# Fitting a minibinder to a stress-response A/B barrel protein

A protein surface that mixes oily and charged side chains poses an awkward problem. A binder has to shield the oily parts from water without burying a charge that has no partner, and where acids and bases sit close together, reaching one can mean crowding another. This site, on a stress-response A/B barrel domain-containing protein from *Piloderma croceum*, had just such a mixture.

The target sequence: MSQPVNHIVWFKYKDGVDEPTRQSIFDAFLKLKEACILKEAFEGLPVTNLPYIWDIRAGHQSSKEPIAADIDDVFIVIFPTEQHRDYYVQVDDAHANFVKEYMVGKVDALVADFENADAPPSQESRKCGG

The starting design, a 75-residue minibinder: QQNATFIKLYRTDKFINFPYKLPDGTISLFYDKKDKDYFYLMFDNNGRMPEDPALAEALIPVAKKIDADDHHHHQ

Predicted complex (target, then binder):
């Protein structure tokens, strides 16, 4: 059974990318939640013409620890299933346009995708002795 | 040295995407049908987007043929 996918993106802006441009990139990323829609046939997903991203959470790097990563902004994109994550990467025109207009030449990025490893809180917590 | 396996052709009104599976990830070449240019979508282990033109040189002619066929160039 497919689980939600957490798609984490770390941005490091290239030299010369000023603060107004960084803000426009940040805002454009957040707009993908509404702009990314299921309008293409893909791997069993319905063609609804509706948004499919569950949430985008974002913020500026604010860790004060000495080992904090040298990155500027962090985005967490939450998809309902791996098929939706694959749609986003492979055929979503809003995402592809964002990459071309806002990322190419302006941003270096690291990405990590994962499914939650936790189980629902329950009587099983007592069983594991946890 | 790396074997790349073609996954599947995807296309939309705006882009043609050629995704390949590599031993350590996936790389896509996106061809922009309007601007007649391309970009890669891949994050290597260092967070860098590839700039190697070899894949583009192989795939741009294919992309142009697909784009031409979508416009129904028959008379």
């Amino acid at each position: 059974m497919s689980q939600p996918v957490n798609h984490i993106v770390w941005f490091k802006y290239k030299d010369g990318v000023d603060e107004p441009t960084r803000q426009s990139i940040f805002d454009a990323f957040l707009k993908l939640k509404e702009a990314c829609i299921l309008k293409e046939a893909f791997e069993g997903l319905p063609v609804t013409n509706l948004p499919y991203i569950w949430d985008i959470r974002a913020g500026h790097q604010s860790s004060k620890e000495p080992i904090a990563a040298d990155i500027d902004d962090v985005f967490i994109v939450i998809f309902p299933t791996e098929q939706h994550r694959d749609y986003y990467v492979q055929v979503d025109d809003a995402h592809a346009n964002f990459v071309k207009e806002y990322m190419v030449g302006k941003v270096d990025a690291l990405v990590a995708d994962f499914e939650n490893a936790d189980a629902p809180p329950s009587q099983e917590s007592r069983k594991c002795g946890g | 040295q790396q074997n790349a396996t073609f996954i599947k052709l995807y296309r939309t009104d705006k882009f043609i995407n050629f995704p390949y599976k590599l031993p350590d990830g996936t790389i896509s070449l996106f061809y922009d049908k309007k601007d007649k240019d391309y970009f890669y979508l891949m994050f290597d282990n260092n967070g860098r987007m590839p700039e190697d033109p070899a894949l583009a040189e192989a795939l741009i002619p294919v992309a142009k043929k697909i784009d031409a066929d979508d416009h129904h160039h028959h008379q």

All the structures and binding outcomes here came from computation, and none was measured.

The starting binder presented a face of beta strands. Its Y10 lay against target F42, Q90 and V91, and its F15, F30, F39 and L41 covered a largely helical stretch from target A96 to V104. Binder N17 hydrogen-bonded to target Q90, while binder D32, D35 and D37 formed salt bridges with target K100.

A script chose substitutions in the binder, and each candidate was compared with the best design so far, called the parent.

## 1. I7E and D13E

Following I7E and D13E, predicted binding was essentially unchanged. Binder position 7, on the first strand, had no steady target contact with either side chain. In a loop, binder D13 had only grazed target E40 and D93. The longer E13 formed a salt bridge with target K39 but also sat near the like charge of D93. Binder L41 gained contact with target V89 and H95. These contacts brought no net benefit, and neither substitution was kept.

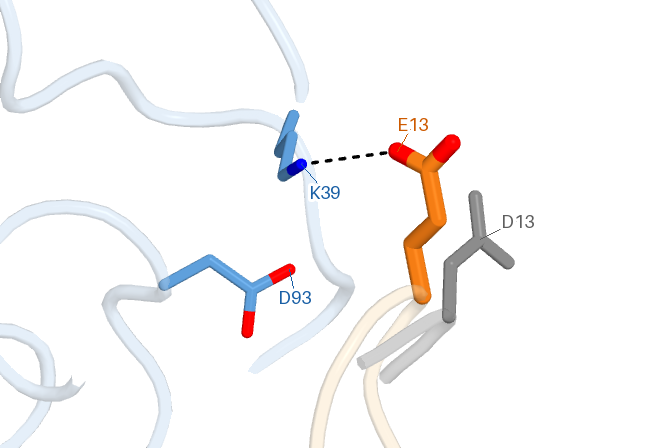
D13E beside target K39 and D93, with the old side chain in gray, the new one in orange and target residues in blue. Only one of the repeated predictions is pictured each time, with dashes for its possible hydrogen bonds; only those that persist from model to model count as bonds in the text.

## 2. P19V and E51D

The variant with P19V and E51D gained a great deal of predicted affinity. On the second strand, binder P19 had rested against target Q90, which V19 only brushed. In a loop, E51 had lacked a steady contact, and D51 just reached target K14.

The more telling change lay elsewhere: binder G47 and M49 formed backbone-to-backbone hydrogen bonds with V111 and A109 on a target strand. That pairing plausibly explained the gain, even as binder K14 drew near the like charge of target K39. Neither substitution could be credited alone, and both entered the new parent.

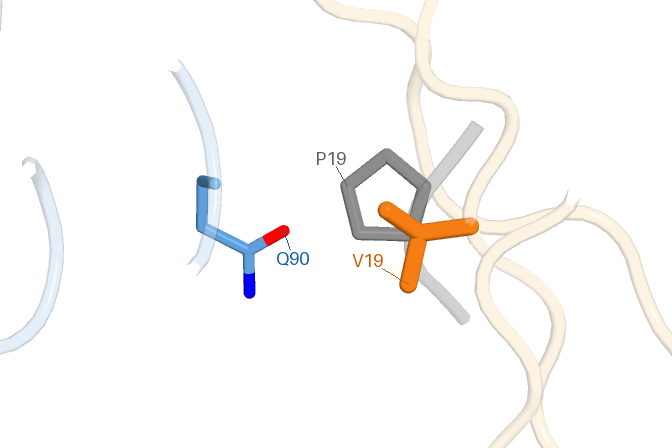
P19V beside target Q90.

## 3. F15R and N17F

Next came F15R with N17F, a large predicted regression from the parent. The variant could not be placed reliably on the target. On the parent's second strand, F15 had covered target D93, A96 and N97, and N17 had hydrogen-bonded to Q90, including its backbone. Arginine put a charge where a ring had been, and phenylalanine could not replace the amide's hydrogen bonds. Either could have been costly, and both were dropped.

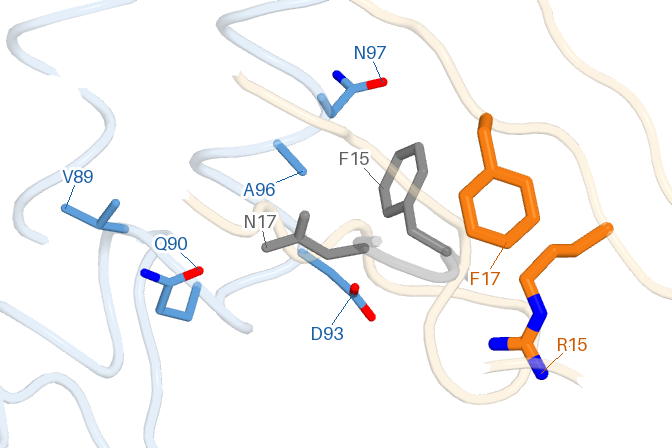
F15R and N17F laid onto the parent's pose, near target Q90, D93, A96 and N97.

## 4. L9M

Compared with the parent, the binder carrying L9M showed no real change in predicted affinity. Neither side chain at this first-strand position touched the target steadily, so one flexible hydrophobic residue apparently served as well as another. Binder K14 moved away from target K39 without evident benefit. The parent stayed.

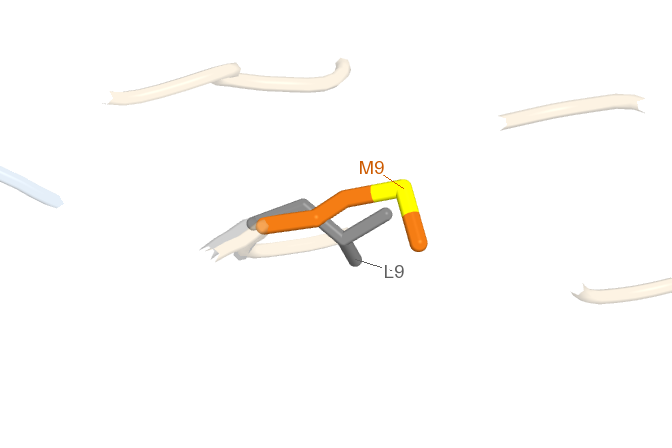
L9M, with no target residue close enough to be drawn.

## 5. R11Y and L41I

With R11Y and L41I, modelled binding dropped sharply, and no dependable complex emerged. Binder R11, on the first strand, had only skimmed target E40, while L41, on the fourth, had leaned on target V99. Losing a positive charge near an acid may have mattered, as may isoleucine's branch close to the backbone. The two effects could not be separated, and the pair was discarded.

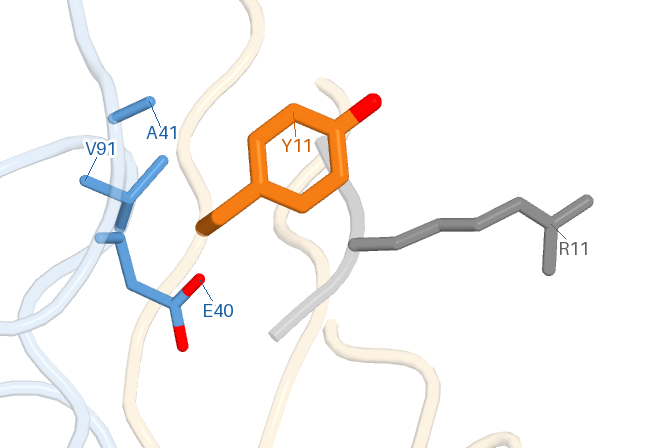
R11Y laid onto the parent's pose, near target E40, A41 and V91.

## 6. I7E

Following I7E alone, the complex showed severely impaired binding in the prediction. Position 7 again made no steady target contact, yet binder G47 and M49 lost their backbone bonds to target V111 and A109, and M49 no longer lay against A109. The effect was presumably indirect. Candidate 1 had carried I7E without net harm, but alongside D13E and in a design that had no such pairing to lose. I7 was retained.

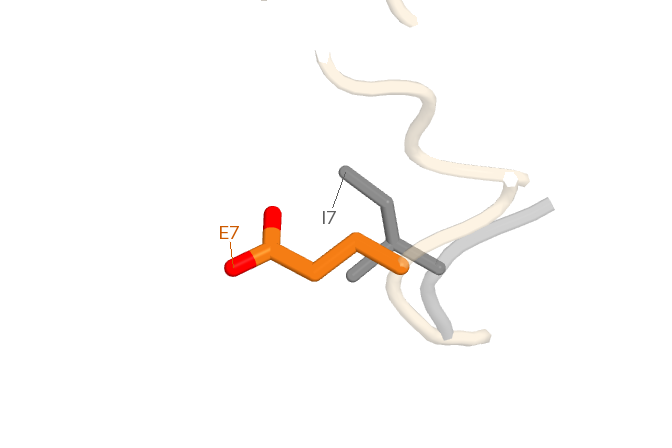
I7E, with no target residue near enough to show.

## 7. K14H and N17T

The K14H and N17T variant lost much of its predicted affinity. In the binder loop, H14 kept the lysine's contact with target D93 and avoided its close approach to target K39. On the adjoining strand, however, the shorter T17 scarcely reached target Q90, and the hydrogen bonds of N17 were gone. That loss was the likelier cause, though it was not isolated. Neither change was kept.

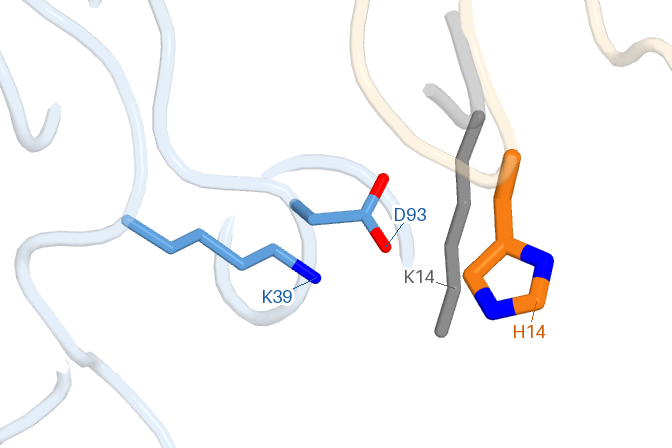
K14H beside target K39 and D93.

## 8. F15W and F43Y

Pairing F15W with F43Y produced a steep predicted regression, with no trustworthy placement on the target. Binder F15 had fitted against target D93, A96 and N97, and F43, on the fourth strand, against V111. Both positions stayed aromatic, but tryptophan added bulk and tyrosine a hydroxyl that needed water or a bonding partner. Aromatic character alone seemed insufficient, and the parent stood.

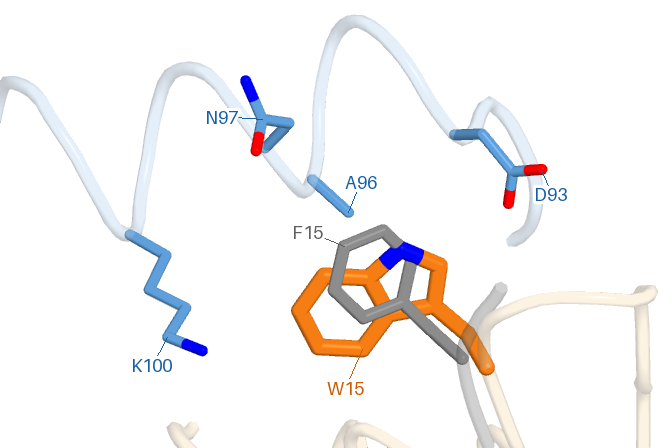
F15W near target D93, A96, N97 and K100.

## 9. F30L and F43Y

Relative to the parent, the binder carrying F30L and F43Y showed a clear loss of predicted affinity. On the third strand, F30 had covered target A96, which the smaller L30 hardly reached. Binder Y43 preserved the contact with target V111. Poorer coverage of the alanine was the visible difference, although a cost from the hydroxyl could not be excluded. Both were set aside.

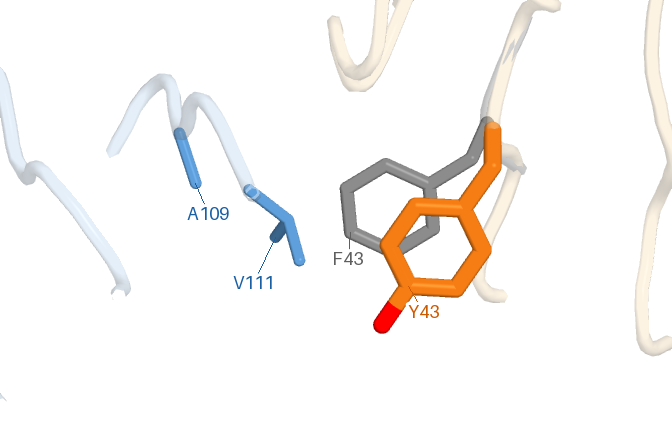
F43Y beside target A109 and V111.

## 10. Y40I

When Y40I was tried, modelled binding fell steeply. Binder Y40, on the fourth strand, had only brushed target V99 and V104, and I40 made no steady contact. Its neighbour L41 also lost its hold on V99, and binder K14 moved away from target K39. The tyrosine's faint contacts hardly explained so large a drop, and isoleucine may instead have disturbed how the strand sat. It was not kept.

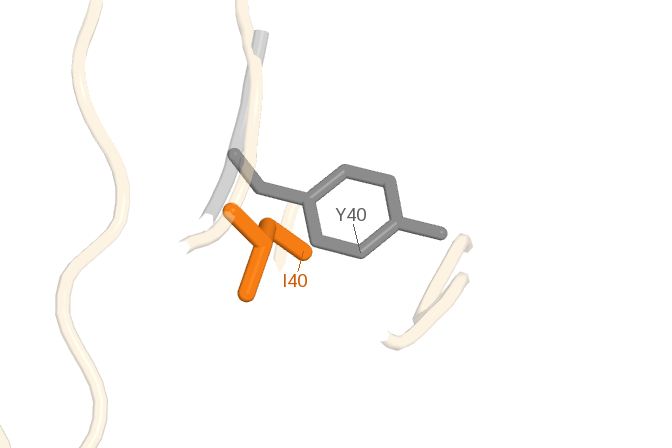
Y40I, with no target residue close enough to be drawn.

## 11. F39N

Following F39N, predicted binding was badly impaired. From the fourth strand, binder F39 had spanned target A96, V99, K100 and V104, whereas N39 touched only K100. Binder L41 also slipped off V99, and D32 no longer nestled against K100. A small polar amide was probably a poor cover for this mostly nonpolar patch. F39 stayed.

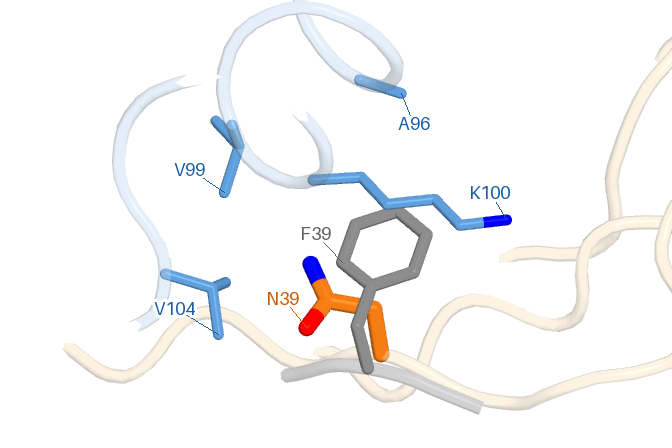
F39N facing target A96, V99, K100 and V104.

## 12. Y10N and K14R

The Y10N and K14R variant suffered a large loss of predicted affinity. On the first strand, N10 kept only target V91, giving up the tyrosine's contacts with F42 and Q90. Binder R14 left target D93 and hydrogen-bonded to N97, trading a like-charge neighbour at target K39 for another at K100. Binder N17 also lost a hydrogen bond to Q90. The missing ring and the redirected charge could both have contributed, and neither was carried forward.

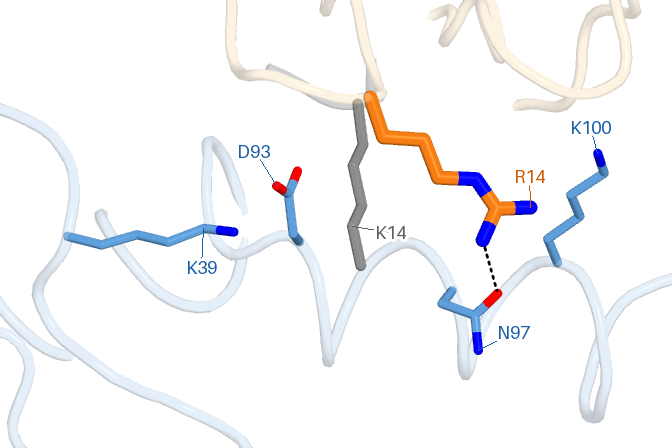
K14R among target K39, D93, N97 and K100.

## 13. F15N and D35Y

F15N with D35Y marked a major predicted step down from the parent and left the docking uncertain. Asparagine removed the binder ring that had covered target D93, A96 and N97. Tyrosine removed a loop acid that had formed a salt bridge with target K100, albeit near the like charge of E101. Each took away a plausible anchor, and both were rejected.

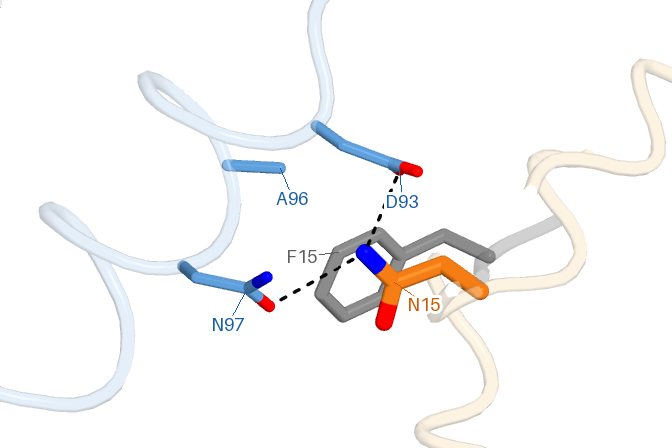
F15N near target D93, A96 and N97.

## 14. D13N and D51P

Against the parent, the binder carrying D13N and D51P showed a heavy loss of predicted affinity and could not be positioned with confidence. In this parent, D13 had a salt bridge with target K39 and a backbone hydrogen bond to E40, despite lying near the charges of E40 and D93. Asparagine removed the attraction along with the repulsion. D51 had only grazed target K14, but proline could have constrained the loop carrying G47 and M49. The parent remained.

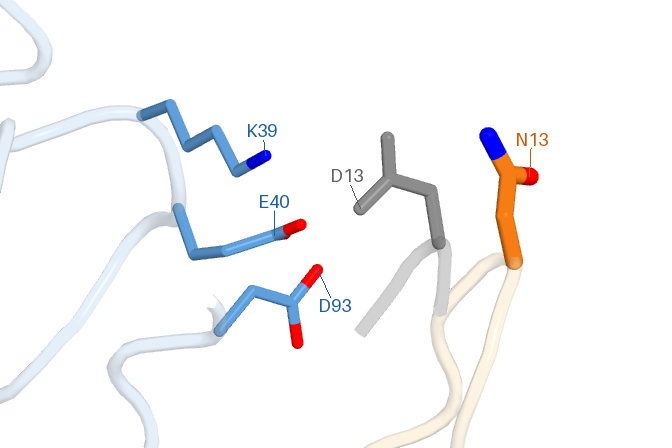
D13N near target K39, E40 and D93.

## 15. D13E and M42L

With D13E and M42L, modelled binding rose clearly. Binder E13 kept the salt bridge with target K39 and the backbone bond to E40, and escaped the charge of E40, though not that of D93. Binder K14 gained a backbone hydrogen bond to D93 and moved clear of K39, while binder D51 came near the like charge of target D108.

The longer acid may have offered a better charge arrangement. However, D13E had brought no net gain in candidate 1, and M42L could have acted indirectly from the fourth strand, despite making no steady target contact before or after. Both passed into the new parent.

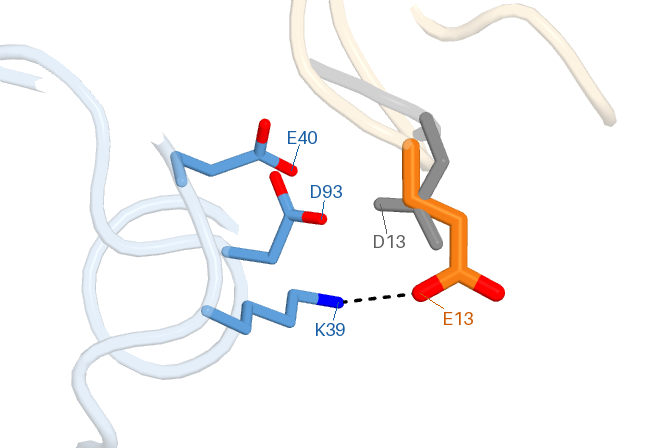
D13E beside target K39, E40 and D93.

## 16. H71N

Following H71N, the complex showed about the same predicted binding. This position in the binder's helix had no steady target contact as histidine or asparagine, which fitted the neutral result. H71 was left in place.

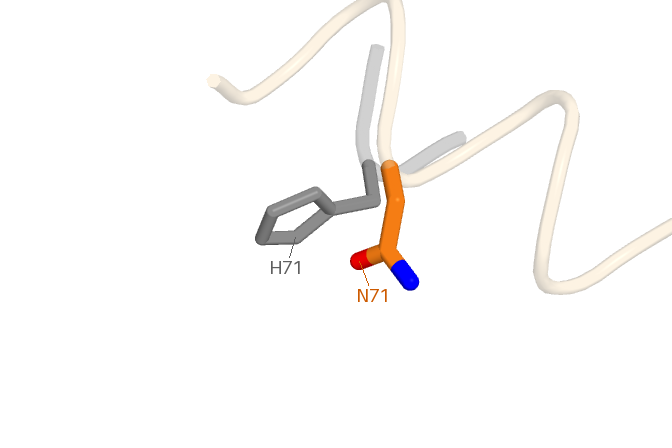
H71N, with no target residue near enough to show.

## 17. P50V

The P50V variant made a clear gain in predicted affinity. Neither residue at this binder loop position touched the target steadily. Next door, however, M49 exchanged contact with target M103 for V107, and binder F39 settled against V104. Removing proline's ring may have freed the loop to lie better along the target strand. This candidate became the parent.

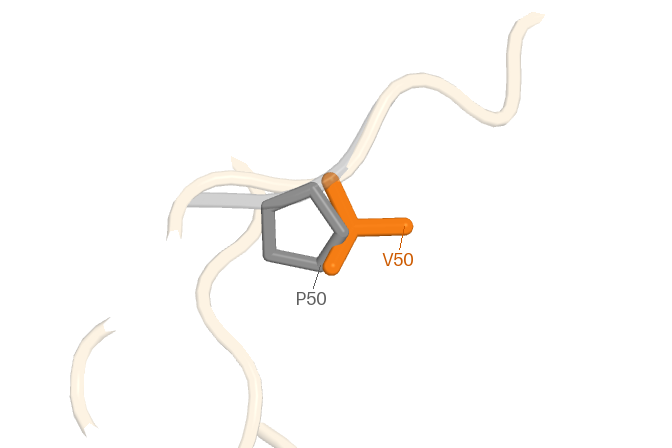
P50V, with no target residue close enough to be drawn.

## 18. E13L and D32V

Combining E13L with D32V brought a large predicted regression, and no reliable binding arrangement was found. Binder E13 had paired with target K39, and D32, on the third strand, had both lain against and formed a salt bridge with K100. Hydrocarbon side chains could balance neither lysine's charge, a likely reason for the loss, though their shares of it were unknown. Both acids were retained.

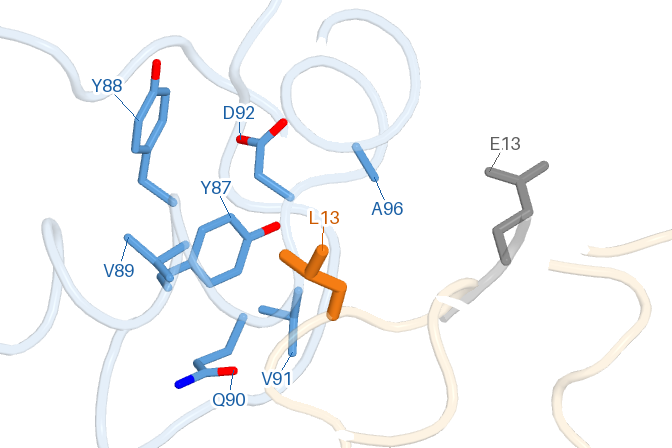
E13L laid onto the parent's pose, near target Y87, Y88, V89, Q90 and V91.

## 19. Y40E

Compared with the parent, the binder carrying Y40E showed little change in predicted affinity. Binder Y40 had just reached target V104, and E40 lightly touched target V99 and V104. The ring therefore seemed dispensable here. The earlier Y40I result might have reflected isoleucine's branched shape or the different parent. With no gain, Y40E was not adopted.

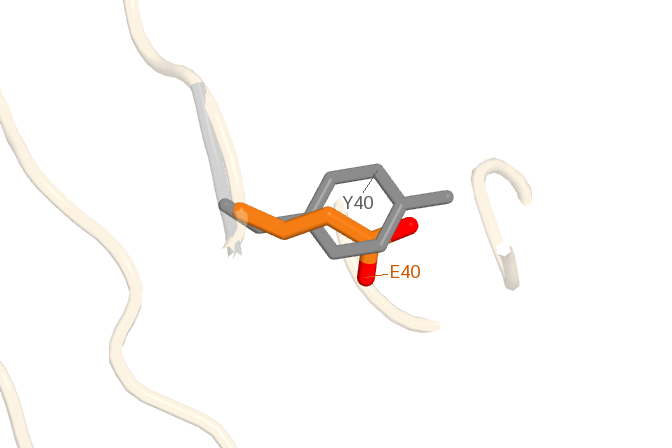
Y40E, with no target residue near enough to show.

## The resulting binder

The best design was candidate 17, which carried D13E, P19V, M42L, P50V and E51D. Its predicted binding was far better than that of the start, and its interface was modelled with confidence.

Its sequence: QQNATFIKLYRTEKFINFVYKLPDGTISLFYDKKDKDYFYLLFDNNGRMVDDPALAEALIPVAKKIDADDHHHHQ

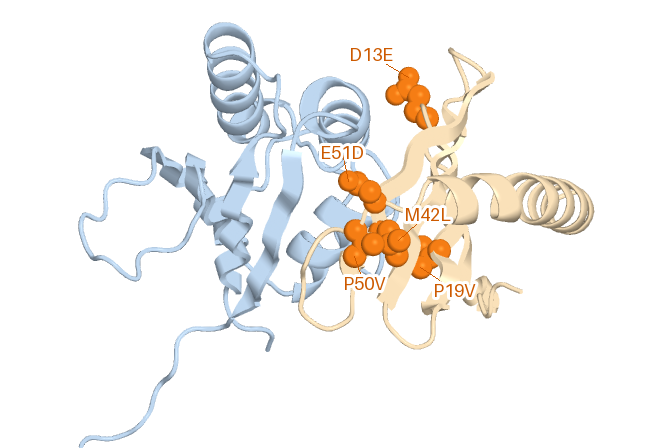
The whole final complex, with the target in pale blue, the binder in pale orange and side chains that differ from the start as orange spheres.

## What this target wants

The predictions favored a hydrophobic binder face built around F39, covering target A96, V99, K100 and V104. This had the most direct support, since F39N was tried alone. Evidence from paired substitutions also favored binder F15 and F30 over target A96, Y10 against F42, Q90 and V91, L41 on V99, and F43 on V111.

Around that face, they favored specific polar partners: an amide at binder 17 for target Q90, an acid at binder 13 for target K39, and acids at binder 32, 35 and 37 for K100. In the final model, binder T12 and K14 also hydrogen-bonded to target D93, and binder D51 formed a salt bridge with target K14.

Backbone fit appeared to matter too. The better-predicted designs paired binder G47 and M49 with target V111 and A109, and valine was preferred to proline at binder 50.

The predictions argued against shrinking the interface rings, replacing F15 even with a larger ring, and removing the partners of target Q90, K39 or K100. They also disfavored I7E once the strand pairing had formed, as well as Y40I, so a position with little or no target contact was not necessarily free to change.